Reading a nanobody interface, swap by swap

The target is a single-stranded DNA-binding protein from Thalassotalea, or possibly one domain of it. The site is a set of strands and their neighbouring loops, which a nanobody meets mainly through CDR2 and CDR3.

Target sequence: MGHSTPDHKWQQCQLVLAGNLVAKPDIRYRANPAIPVCEFVIATHHRWFDKSSNSFKDWTTYLTCFAQGDMLEREFIHADKGQLVMLTGKLSGDGNKHLVWVNDISVLGKGLAQSINQLHMQATLVSEVKLMQTQNNVAMAEFTIQCRQSGMPAKYASVQRLVHVFGKSAQYLADKAQTGQQLLLEGHLAQQNEQKQLQLIDTRRVIICPE

Starting nanobody: EVQLQASGGGLVQAGGSLRLSCAASGRTSDIFAMAWFRQAPGKEREFVTAINVNRGILSYTDSVKGRFTISRDNAKNTVYLEMNSLKPEDTAVYYCATATNPGYGSILDEEIYNYWGQGTQVTVSS

Predicted structure:
């Protein structure tokens, strides 16, 4: 009961990614009518300065994407391993496999050292907020959100994702956030596990919406 | 397909120290979290500490913060629990556990741990 979005409320979710194709796309066609579909992986690259180690850190996030329709038959059908793509999308998948649902995609030239991975969304808090810490004793909050994404077919619109929040915001959320509240999230998609295609949301900013 | 061997328990006087070990074998590349739980006589099993091995995120139950330290040796697929300033209330069977399929669960939730060791007894005398 307290873990669901109201039935008639639609929420915004907008994802922008730019990253490199991990392999040549394998476009397949569904029968009757023939509709092109493709599942593919992009690599997104992040670099930041870590004050605790006084050094730059690099991180690559691999994201599985699903696209269909005419967008695949333009430039994408000729794309190859390593090419940079830019896409807009939403979230999809279930508890076993998470996907980026591609709304539109452009193929660009060479890959770059820096990537785009930006997620802005409304969400409903559907779990308790659990307070944890990093090995360097930085506070971290972990919780699950649900989003019924506007602009998706109703069958695929609702998704859940694990969310991580670091620092002072983590403590604030652990103290103040309650299951069922609306949140605004700004952040990026990350992986839970290198060998699994389960996503989580690493946040830059989380806002508890007024009731 | 993951087997866990916990060891290092024993009898110690209050204020003393112990180091528990939990060695994982089998299909260890899928492990994303490792944890210690404990069960005192007549009580339910409770969370003690856990680590998310991929993200370097850890947690301790309040009663052991500052006294217990979880650590991991990736080369040996082994997790350790350093227990200092032990109290009689720490007396329990200590179980190590691992999780290989994260789903939507928190490393604090017992339900995500799908492989368990057989436990090692820790007894703290006054």
């Amino acid at each position: 009961m307290g873990h669901s979005t109201p039935d008639h409320k639609w929420q915004q979710c907008q994802l922008v990614l730019a990253g490199n194709l991990v392999a040549k796309p394998d476009i397949r066609y569904r029968a009757n009518p023939a509709i092109p579909v493709c599942e593919f992986v992009i690599a997104t690259h992040h670099r930041w300065f870590d004050k605790s180690s006084n050094s730059f850190k690099d991180w690559t996030t691999y994201l599985t994407c699903f696209a269909q329709g005419d967008m695949l038959e333009r430039e994408f059908i000729h794309a190859d391993k390593g090419q940079l793509v830019m896409l807009t999308g939403k979230l999809s998948g279930d508890g076993n496999k998470h996907l980026v649902w591609v709304n539109d995609i452009s193929v660009l030239g060479k890959g770059l050292a820096q990537s785009i991975n930006q997620l802005h969304m409304q969400a409903t808090l559907v779990s308790e907020v659990k307070l944890m810490q990093t090995q360097n004793n930085v506070a971290m909050a972990e919780f699950t959100i649900q989003c019924r994404q506007s602009g998706m077919p109703a069958k695929y619109a609702s998704v859940q994702r694990l969310v991580h929040v670091f620092g002072k915001s983590a403590q604030y959320l652990a103290d103040k956030a309650q299951t069922g509240q609306q949140l605004l999230l700004e952040g990026h998609l990350a992986q839970q596990n290198e060998q699994k295609q389960l996503q989580l949301i690493d946040t830059r900013r989380v806002i508890i919406c007024p009731e | 397909e993951v087997q866990l061997q916990a060891s290092g328990g024993g009898l110690v006087q209050a204020g003393g120290s112990l180091r528990l070990s939990c060695a994982a074998s089998g299909r260890t590349s899928d492990i994303f979290a490792m944890a210690w739980f404990r069960q005192a006589p007549g009580k339910e099993r409770e969370f003690v500490t856990a680590i998310n091995v991929n993200r370097g995120i850890l947690s301790y139950t309040d009663s052991v913060k500052g006294r217990f330290t979880i650590s991991r040796d990736n080369a040996k697929n082994t997790v350790y629990l350093e227990m200092n300033s032990l109290k009689p209330e720490d007396t329990a069977v200590y179980y190590c556990a691992t999780a290989t399929n994260p789903g939507y669960g928190s490393i604090l939730d017992e339900e995500i741990y799908n492989y368990w060791g057989q436990g090692t007894q820790v007894t703290v005398s006054s």

Every structure and outcome here is computed, and none is measured. Numbering runs sequentially along each chain, without an antibody scheme. Swapped residues belong to the nanobody, and the partners they touch belong to the target. Each variant is compared with the template, the best design so far.

1. What does Phe32→Ile/Ile57→Leu/Leu108→Tyr do to the starting design? Phe32 in CDR1 grazes Asn193, Ile57 in CDR2 rests on Met132, Met140 and Phe166, and Leu108 in CDR3 lies against Lys130 and Met132. The variant is predicted to bind more weakly and is dropped. It has no reliable pose, so one can only suspect that the new shapes fit poorly around the methionines.

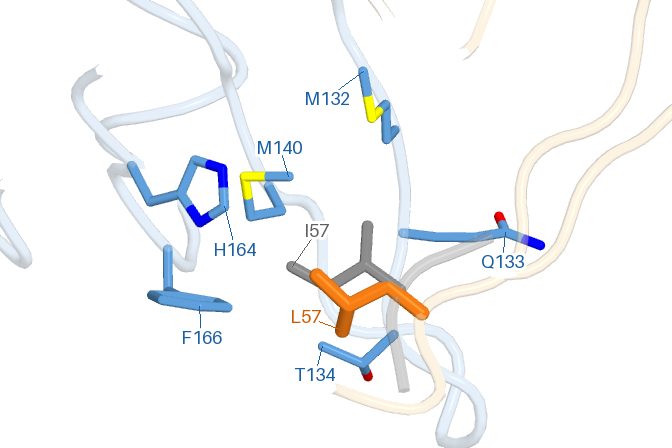
Ile57→Leu superimposed near target Met132, Met140 and Phe166, with the old side chain gray, the new one orange and target residues blue. Only one of the repeated predictions is pictured each time, with dashes for its possible hydrogen bonds; some don't hold up in repeat predictions, and the text doesn't count them.

2. How does Arg55→Leu/Tyr104→Leu fare? Arg55 in CDR2 forms a salt bridge with Asp202, hydrogen-bonds to His164 and touches Leu200. Tyr104 in CDR3 hydrogen-bonds to His98 and the Gln160 backbone. Predicted affinity is essentially unchanged, and the template stays. Leu55 makes only faint contact, while Leu104 settles against Thr144, Gln160, Arg161 and Leu162. Either those polar bonds matter little, or a gain at one position offsets a loss at the other.

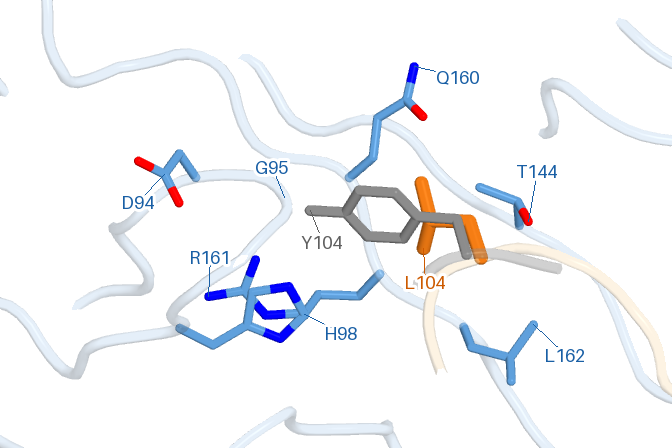
Tyr104→Leu beside target His98, Thr144, Gln160 and Leu162.

3. What about Tyr104→Val/Leu108→Thr, which replaces the ring touching His98 and the leucine on Lys130 and Met132? This is predicted to improve binding greatly and becomes the template. Val104 packs against Thr144, Gln160 and Arg161, while Thr108 only skims its partners. New hydrogen bonds join the backbone of Val104 to Thr144 and that of the nanobody's Ile107 to Glu142. Smaller side chains may let CDR3 sit closer to the strands, though neither swap can be credited alone.

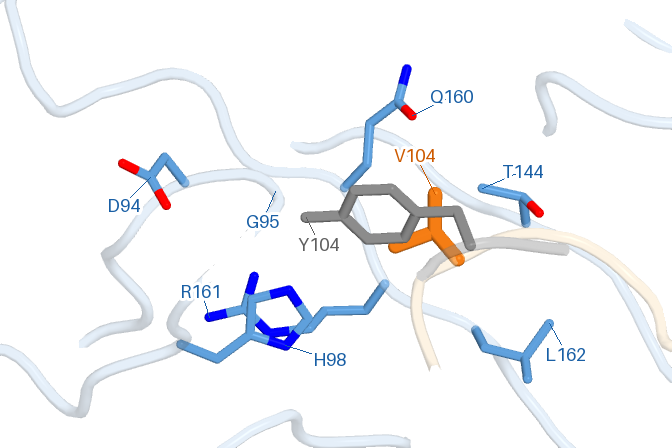
Tyr104→Val beside target Thr144, Gln160 and Arg161.

4. What follows from Gly56→His/Val104→Tyr/Ser106→Lys? Gly56 in CDR2 pairs backbone to backbone with Gln135, Val104 sits on Thr144, and Ser106 in CDR3 hydrogen-bonds to Glu142. Predicted affinity falls sharply, and the template is retained. No dependable pose emerges. All three swaps add bulk at points of close approach, so crowding is plausible, even though lysine could in principle pair with Glu142.

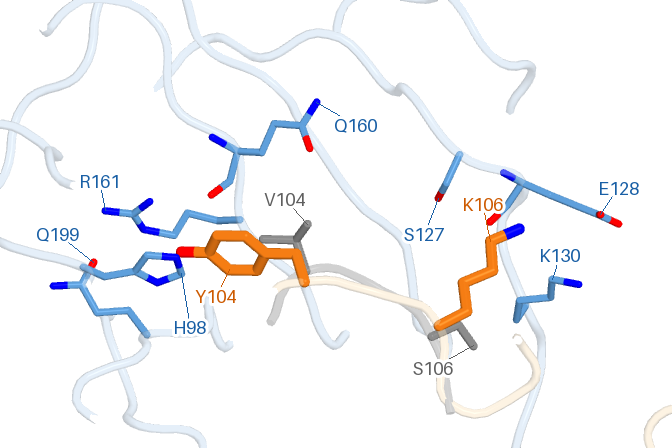
Val104→Tyr/Ser106→Lys superimposed near target His98, Lys130 and Gln160.

5. Do the small changes in Asp30→Asn/Gly103→Ala matter? Asp30 in CDR1 brushes Asn193 and Gln195, and the backbone of Gly103 in CDR3 hydrogen-bonds to Gln192. The calculation strongly disfavors the pair, which is discarded. Asn30 rests on Gln195, but Ala103 loses the bond to Gln192, and neighbouring Val104 loses its bond to Thr144. One added methyl group may be enough to displace the loop, although the lost charge at 30 could contribute.

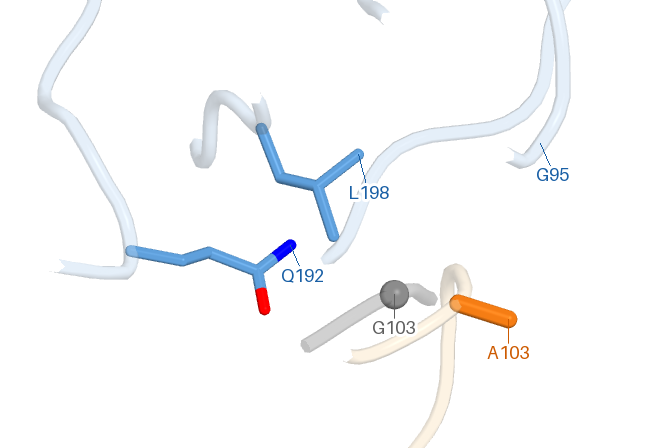
Gly103→Ala beside target Gly95, Gln192 and Leu198.

6. Where does Asn54→Asp/Gly56→Lys/Ile107→Pro lead? Asn54 in CDR2 hydrogen-bonds to the Gln192 backbone, and Gly56 pairs with Gln135. Ile107 in CDR3 covers Met132 and bonds through its backbone to Glu142. The result is a far poorer predicted binder with no trustworthy pose, so the template holds. Proline lacks a backbone NH to offer Glu142, and aspartate lacks asparagine's donor group. Either could be responsible, as could bulk at 56.

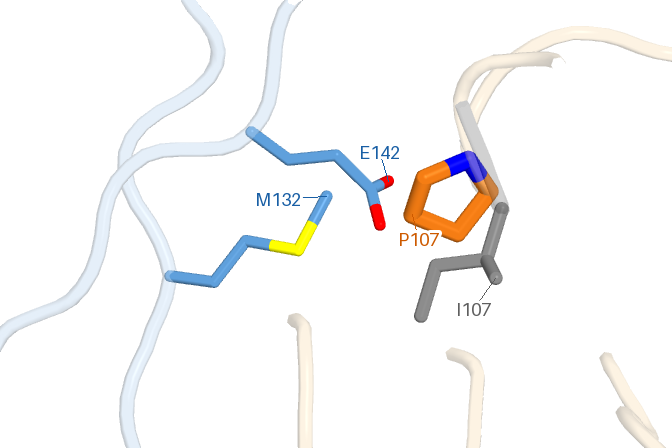
Ile107→Pro superimposed near target Met132 and Glu142.

7. What is the effect of Asn54→Ser/Thr108→Glu, given that Asn54 bonds to Gln192 and Thr108 skims Lys130 and Met132? Predicted binding stays about level, and neither swap is kept. Ser54 touches Asn193, and Glu108 gains a salt bridge with Lys130. Such a bridge may add little when it must compete with water, or it may simply offset the hydrogen bond lost at 54.

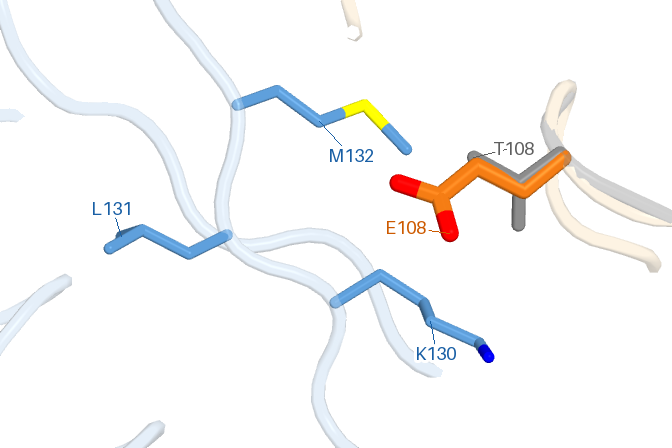
Thr108→Glu beside target Lys130 and Met132.

8. How does Arg55→Lys/Ser59→Asp compare? Arg55 reaches His164 and Asp202, and Ser59 in CDR2 lies on Met132. The variant is predicted to bind much more weakly, has no convincing pose and is set aside. Since leucine at 55 is tolerated in variant 2, suspicion leans toward Asp59, which would put a charge against nonpolar methionine.

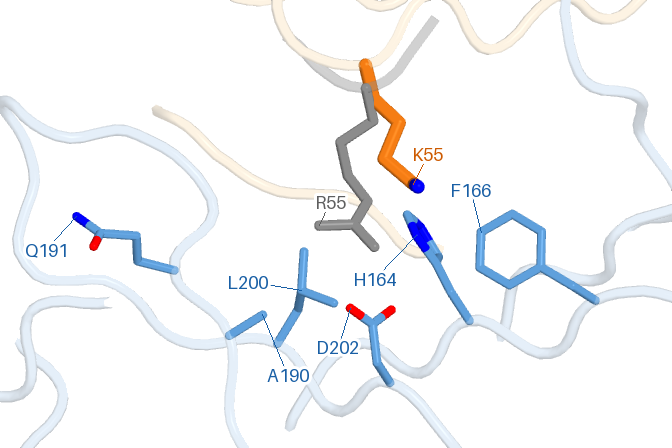
Arg55→Lys superimposed near target His164, Leu200 and Asp202.

9. What happens with Phe32→Leu/Leu58→His/Ser59→Val? Phe32 has no steady partner in this template. Leu58 in CDR2 pairs with the Gln133 backbone and leans on Gln135, while Ser59 touches Met132. Predicted affinity rises, making this the new template. Leu32 meets Asn193, and Val59 packs on both Met132 and Met140 as neighbouring Ile57 leaves Met132. The backbone pairing also shifts: His58 now pairs with Gln135, and the nanobody's Tyr60 with Gln133. Valine is nonpolar and favors strands, so it may support this arrangement, but its share is not isolated.

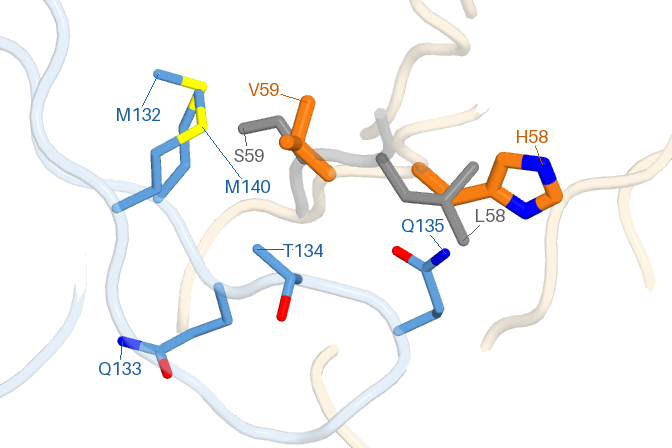
Leu58→His/Ser59→Val, with the two binders superimposed, near target Met132, Gln133, Gln135 and Met140.

10. What comes of Leu32→Lys/His58→Tyr, where Leu32 touches Asn193 and His58 pairs with Gln135? It is predicted to impair binding severely, and the template is unchanged. Yet Lys32 still touches Asn193, and Tyr58 keeps the same bonds and packing with Gln135. The contacts do not explain this result.

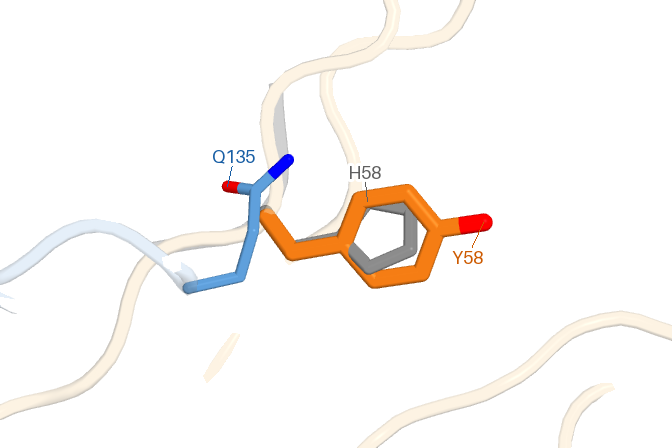
His58→Tyr beside target Gln135.

11. Does Asn54→Lys/Ile107→Met shift the balance? Asn54 bonds to Gln192 and touches Asn193, while Ile107 packs on Met132 and Glu142. The calculation has no real preference, so the template remains. Lys54 stretches along Gln191 to Glu194, trading its hydrogen bond for a salt bridge with Glu194. Met107 leaves Met132, which the nanobody's Phe47 now touches, but keeps the backbone bond to Glu142. These exchanges may roughly cancel.

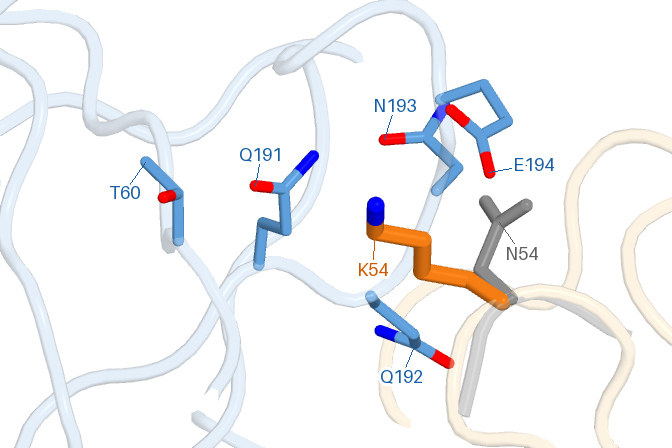
Asn54→Lys beside target Gln191, Gln192, Asn193 and Glu194.

12. How does CDR3 respond to Asn101→Ile/Gly105→Asn/Ser106→Asp? Asn101 lightly touches Asn96 and Leu198, Gly105 grazes Leu162, and Ser106 bonds to Glu142. Predicted affinity drops steeply, and the swaps are abandoned. There is no reliable pose to inspect, but Asp106 would place one negative charge beside another at Glu142, making repulsion a reasonable guess.

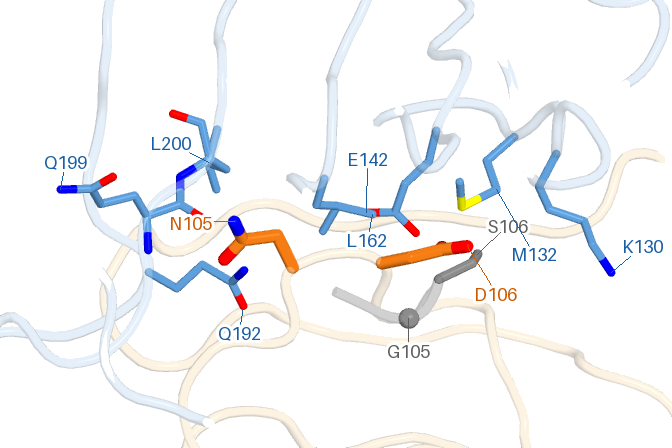
Gly105→Asn/Ser106→Asp superimposed near target Glu142 and Leu162.

13. And Arg55→Val/Ile107→Lys? Arg55 lies along His164 and Leu200 to reach Asp202, and Ile107 covers Met132 and Glu142. This variant is predicted to bind far more weakly, yields no credible pose and goes no further. Valine may be too short to cover Leu200, and lysine brings charge to a position where isoleucine and methionine both serve. The two effects cannot be separated.

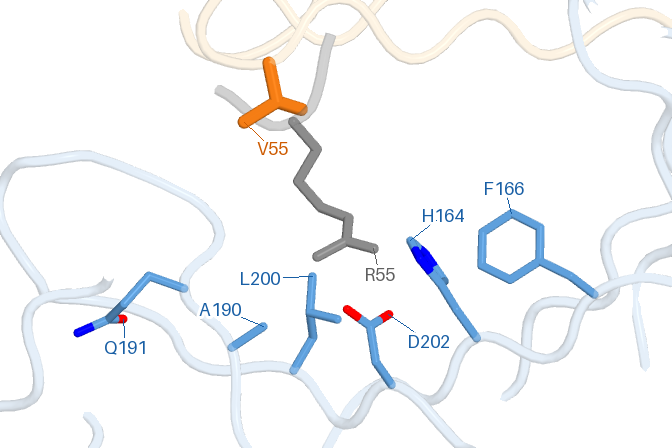
Arg55→Val superimposed near target His164, Leu200 and Asp202.

14. What does Gly103→Pro/Gly105→Glu/Ser106→Phe bring? Gly103 bonds to Gln192, Gly105 sits near Leu162, and Ser106 bonds to Glu142. The calculation heavily disfavors it and settles on no clear pose, leaving the template in place. Proline restricts the backbone, and phenylalanine replaces a small hydroxyl-bearing side chain with a large ring. Either could unseat CDR3, as could a charge next to Leu162.

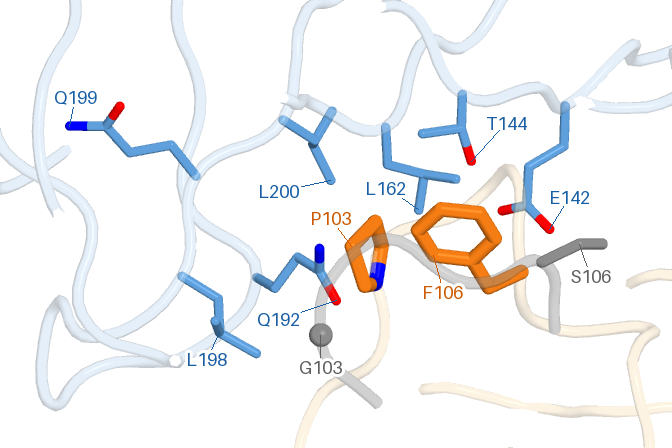
Gly103→Pro/Ser106→Phe superimposed near target Glu142, Leu162 and Gln192.

15. What is the verdict on Asn52→Asp/Ile57→Asp in CDR2, where Asn52 brushes His164 and Gln192 and Ile57 rests on Phe166? It is a much poorer predicted binder and is not carried forward. With no dependable pose, the reason is an inference: carboxylates pressed near Met140 and Phe166 would give up water and gain little in return.

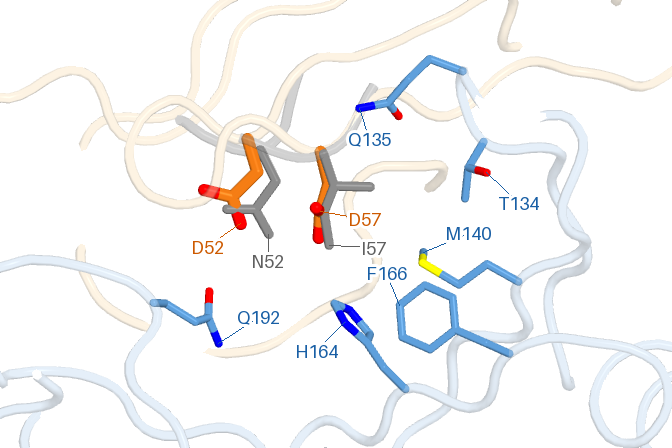
Asn52→Asp/Ile57→Asp superimposed near target Met140, His164 and Phe166.

16. How does Asn52→Met/Asn54→His/Gly105→Leu turn out? Asn52 only brushes His164 and Gln192, Asn54 bonds to the Gln192 backbone, and Gly105 grazes Leu162. The variant is predicted to bind more tightly and becomes the template. Met52 packs against Met140 and His164, and His54 spreads along Gln191 to Glu194 without the old hydrogen bond. Leu105 touches Thr144 and Leu162 only lightly. Added nonpolar packing at 52 is an appealing explanation, though the three swaps share the result.

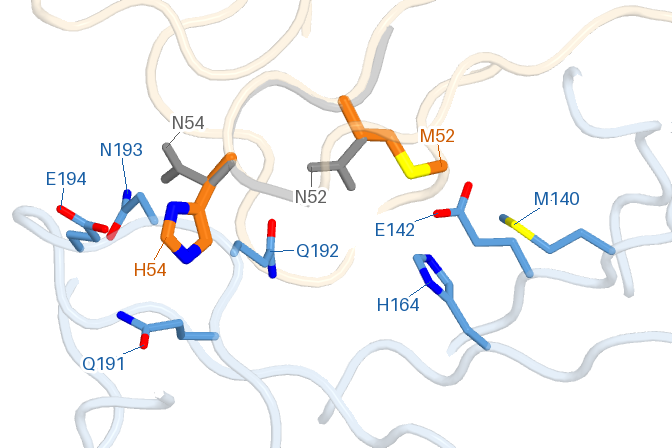
Asn52→Met/Asn54→His beside target Met140, His164, Gln192 and Glu194.

The best design overall is variant 16, which also carries the swaps from variants 3 and 9. It is predicted to bind far more tightly than the starting nanobody, and its interface is modelled with confidence.

Final nanobody: EVQLQASGGGLVQAGGSLRLSCAASGRTSDILAMAWFRQAPGKEREFVTAIMVHRGIHVYTDSVKGRFTISRDNAKNTVYLEMNSLKPEDTAVYYCATATNPGVLSITDEEIYNYWGQGTQVTVSS

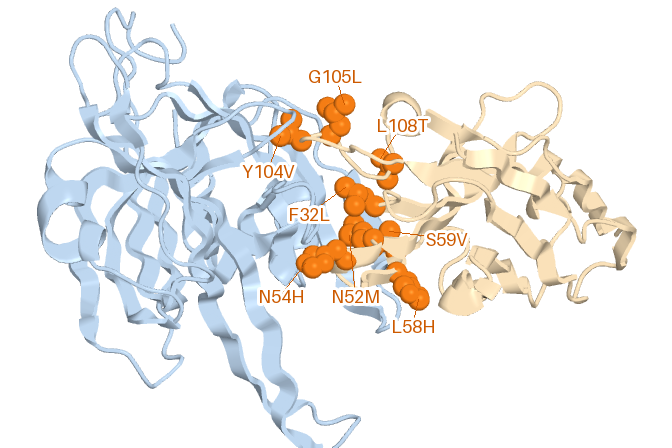
The whole final complex, with the target pale blue, the nanobody pale orange and the side chains that differ from the start shown as orange spheres.

What does this target want? The predictions favor nonpolar cover for its Met132, Met140 and Phe166, supplied by the nanobody's Met52, Ile57, Val59 and Ile107. They also favor backbone hydrogen bonds: Gly56, His58 and Tyr60 hold the target's Gln133 to Gln135 stretch, while Gly103, Val104 and Ile107 bond to its Gln192, Thr144 and Glu142. In CDR3, the favored pattern is glycine at 103, a compact nonpolar residue at 104 and serine at 106 facing Glu142.

Nanobody positions 54 and 108 accept varied side chains, and new salt bridges there bring no clear predicted gain. Arg55 and Asp109 keep their bridges to the target's Asp202 and Lys130, although one variant loses the first without a net penalty.

The predictions argue against bulk at nanobody positions 56, 103 and 106, aspartate at 52, 57, 59 or 106, and proline or lysine at 107. Because these swaps all come in combinations, each warning is a likely reading rather than an isolated effect.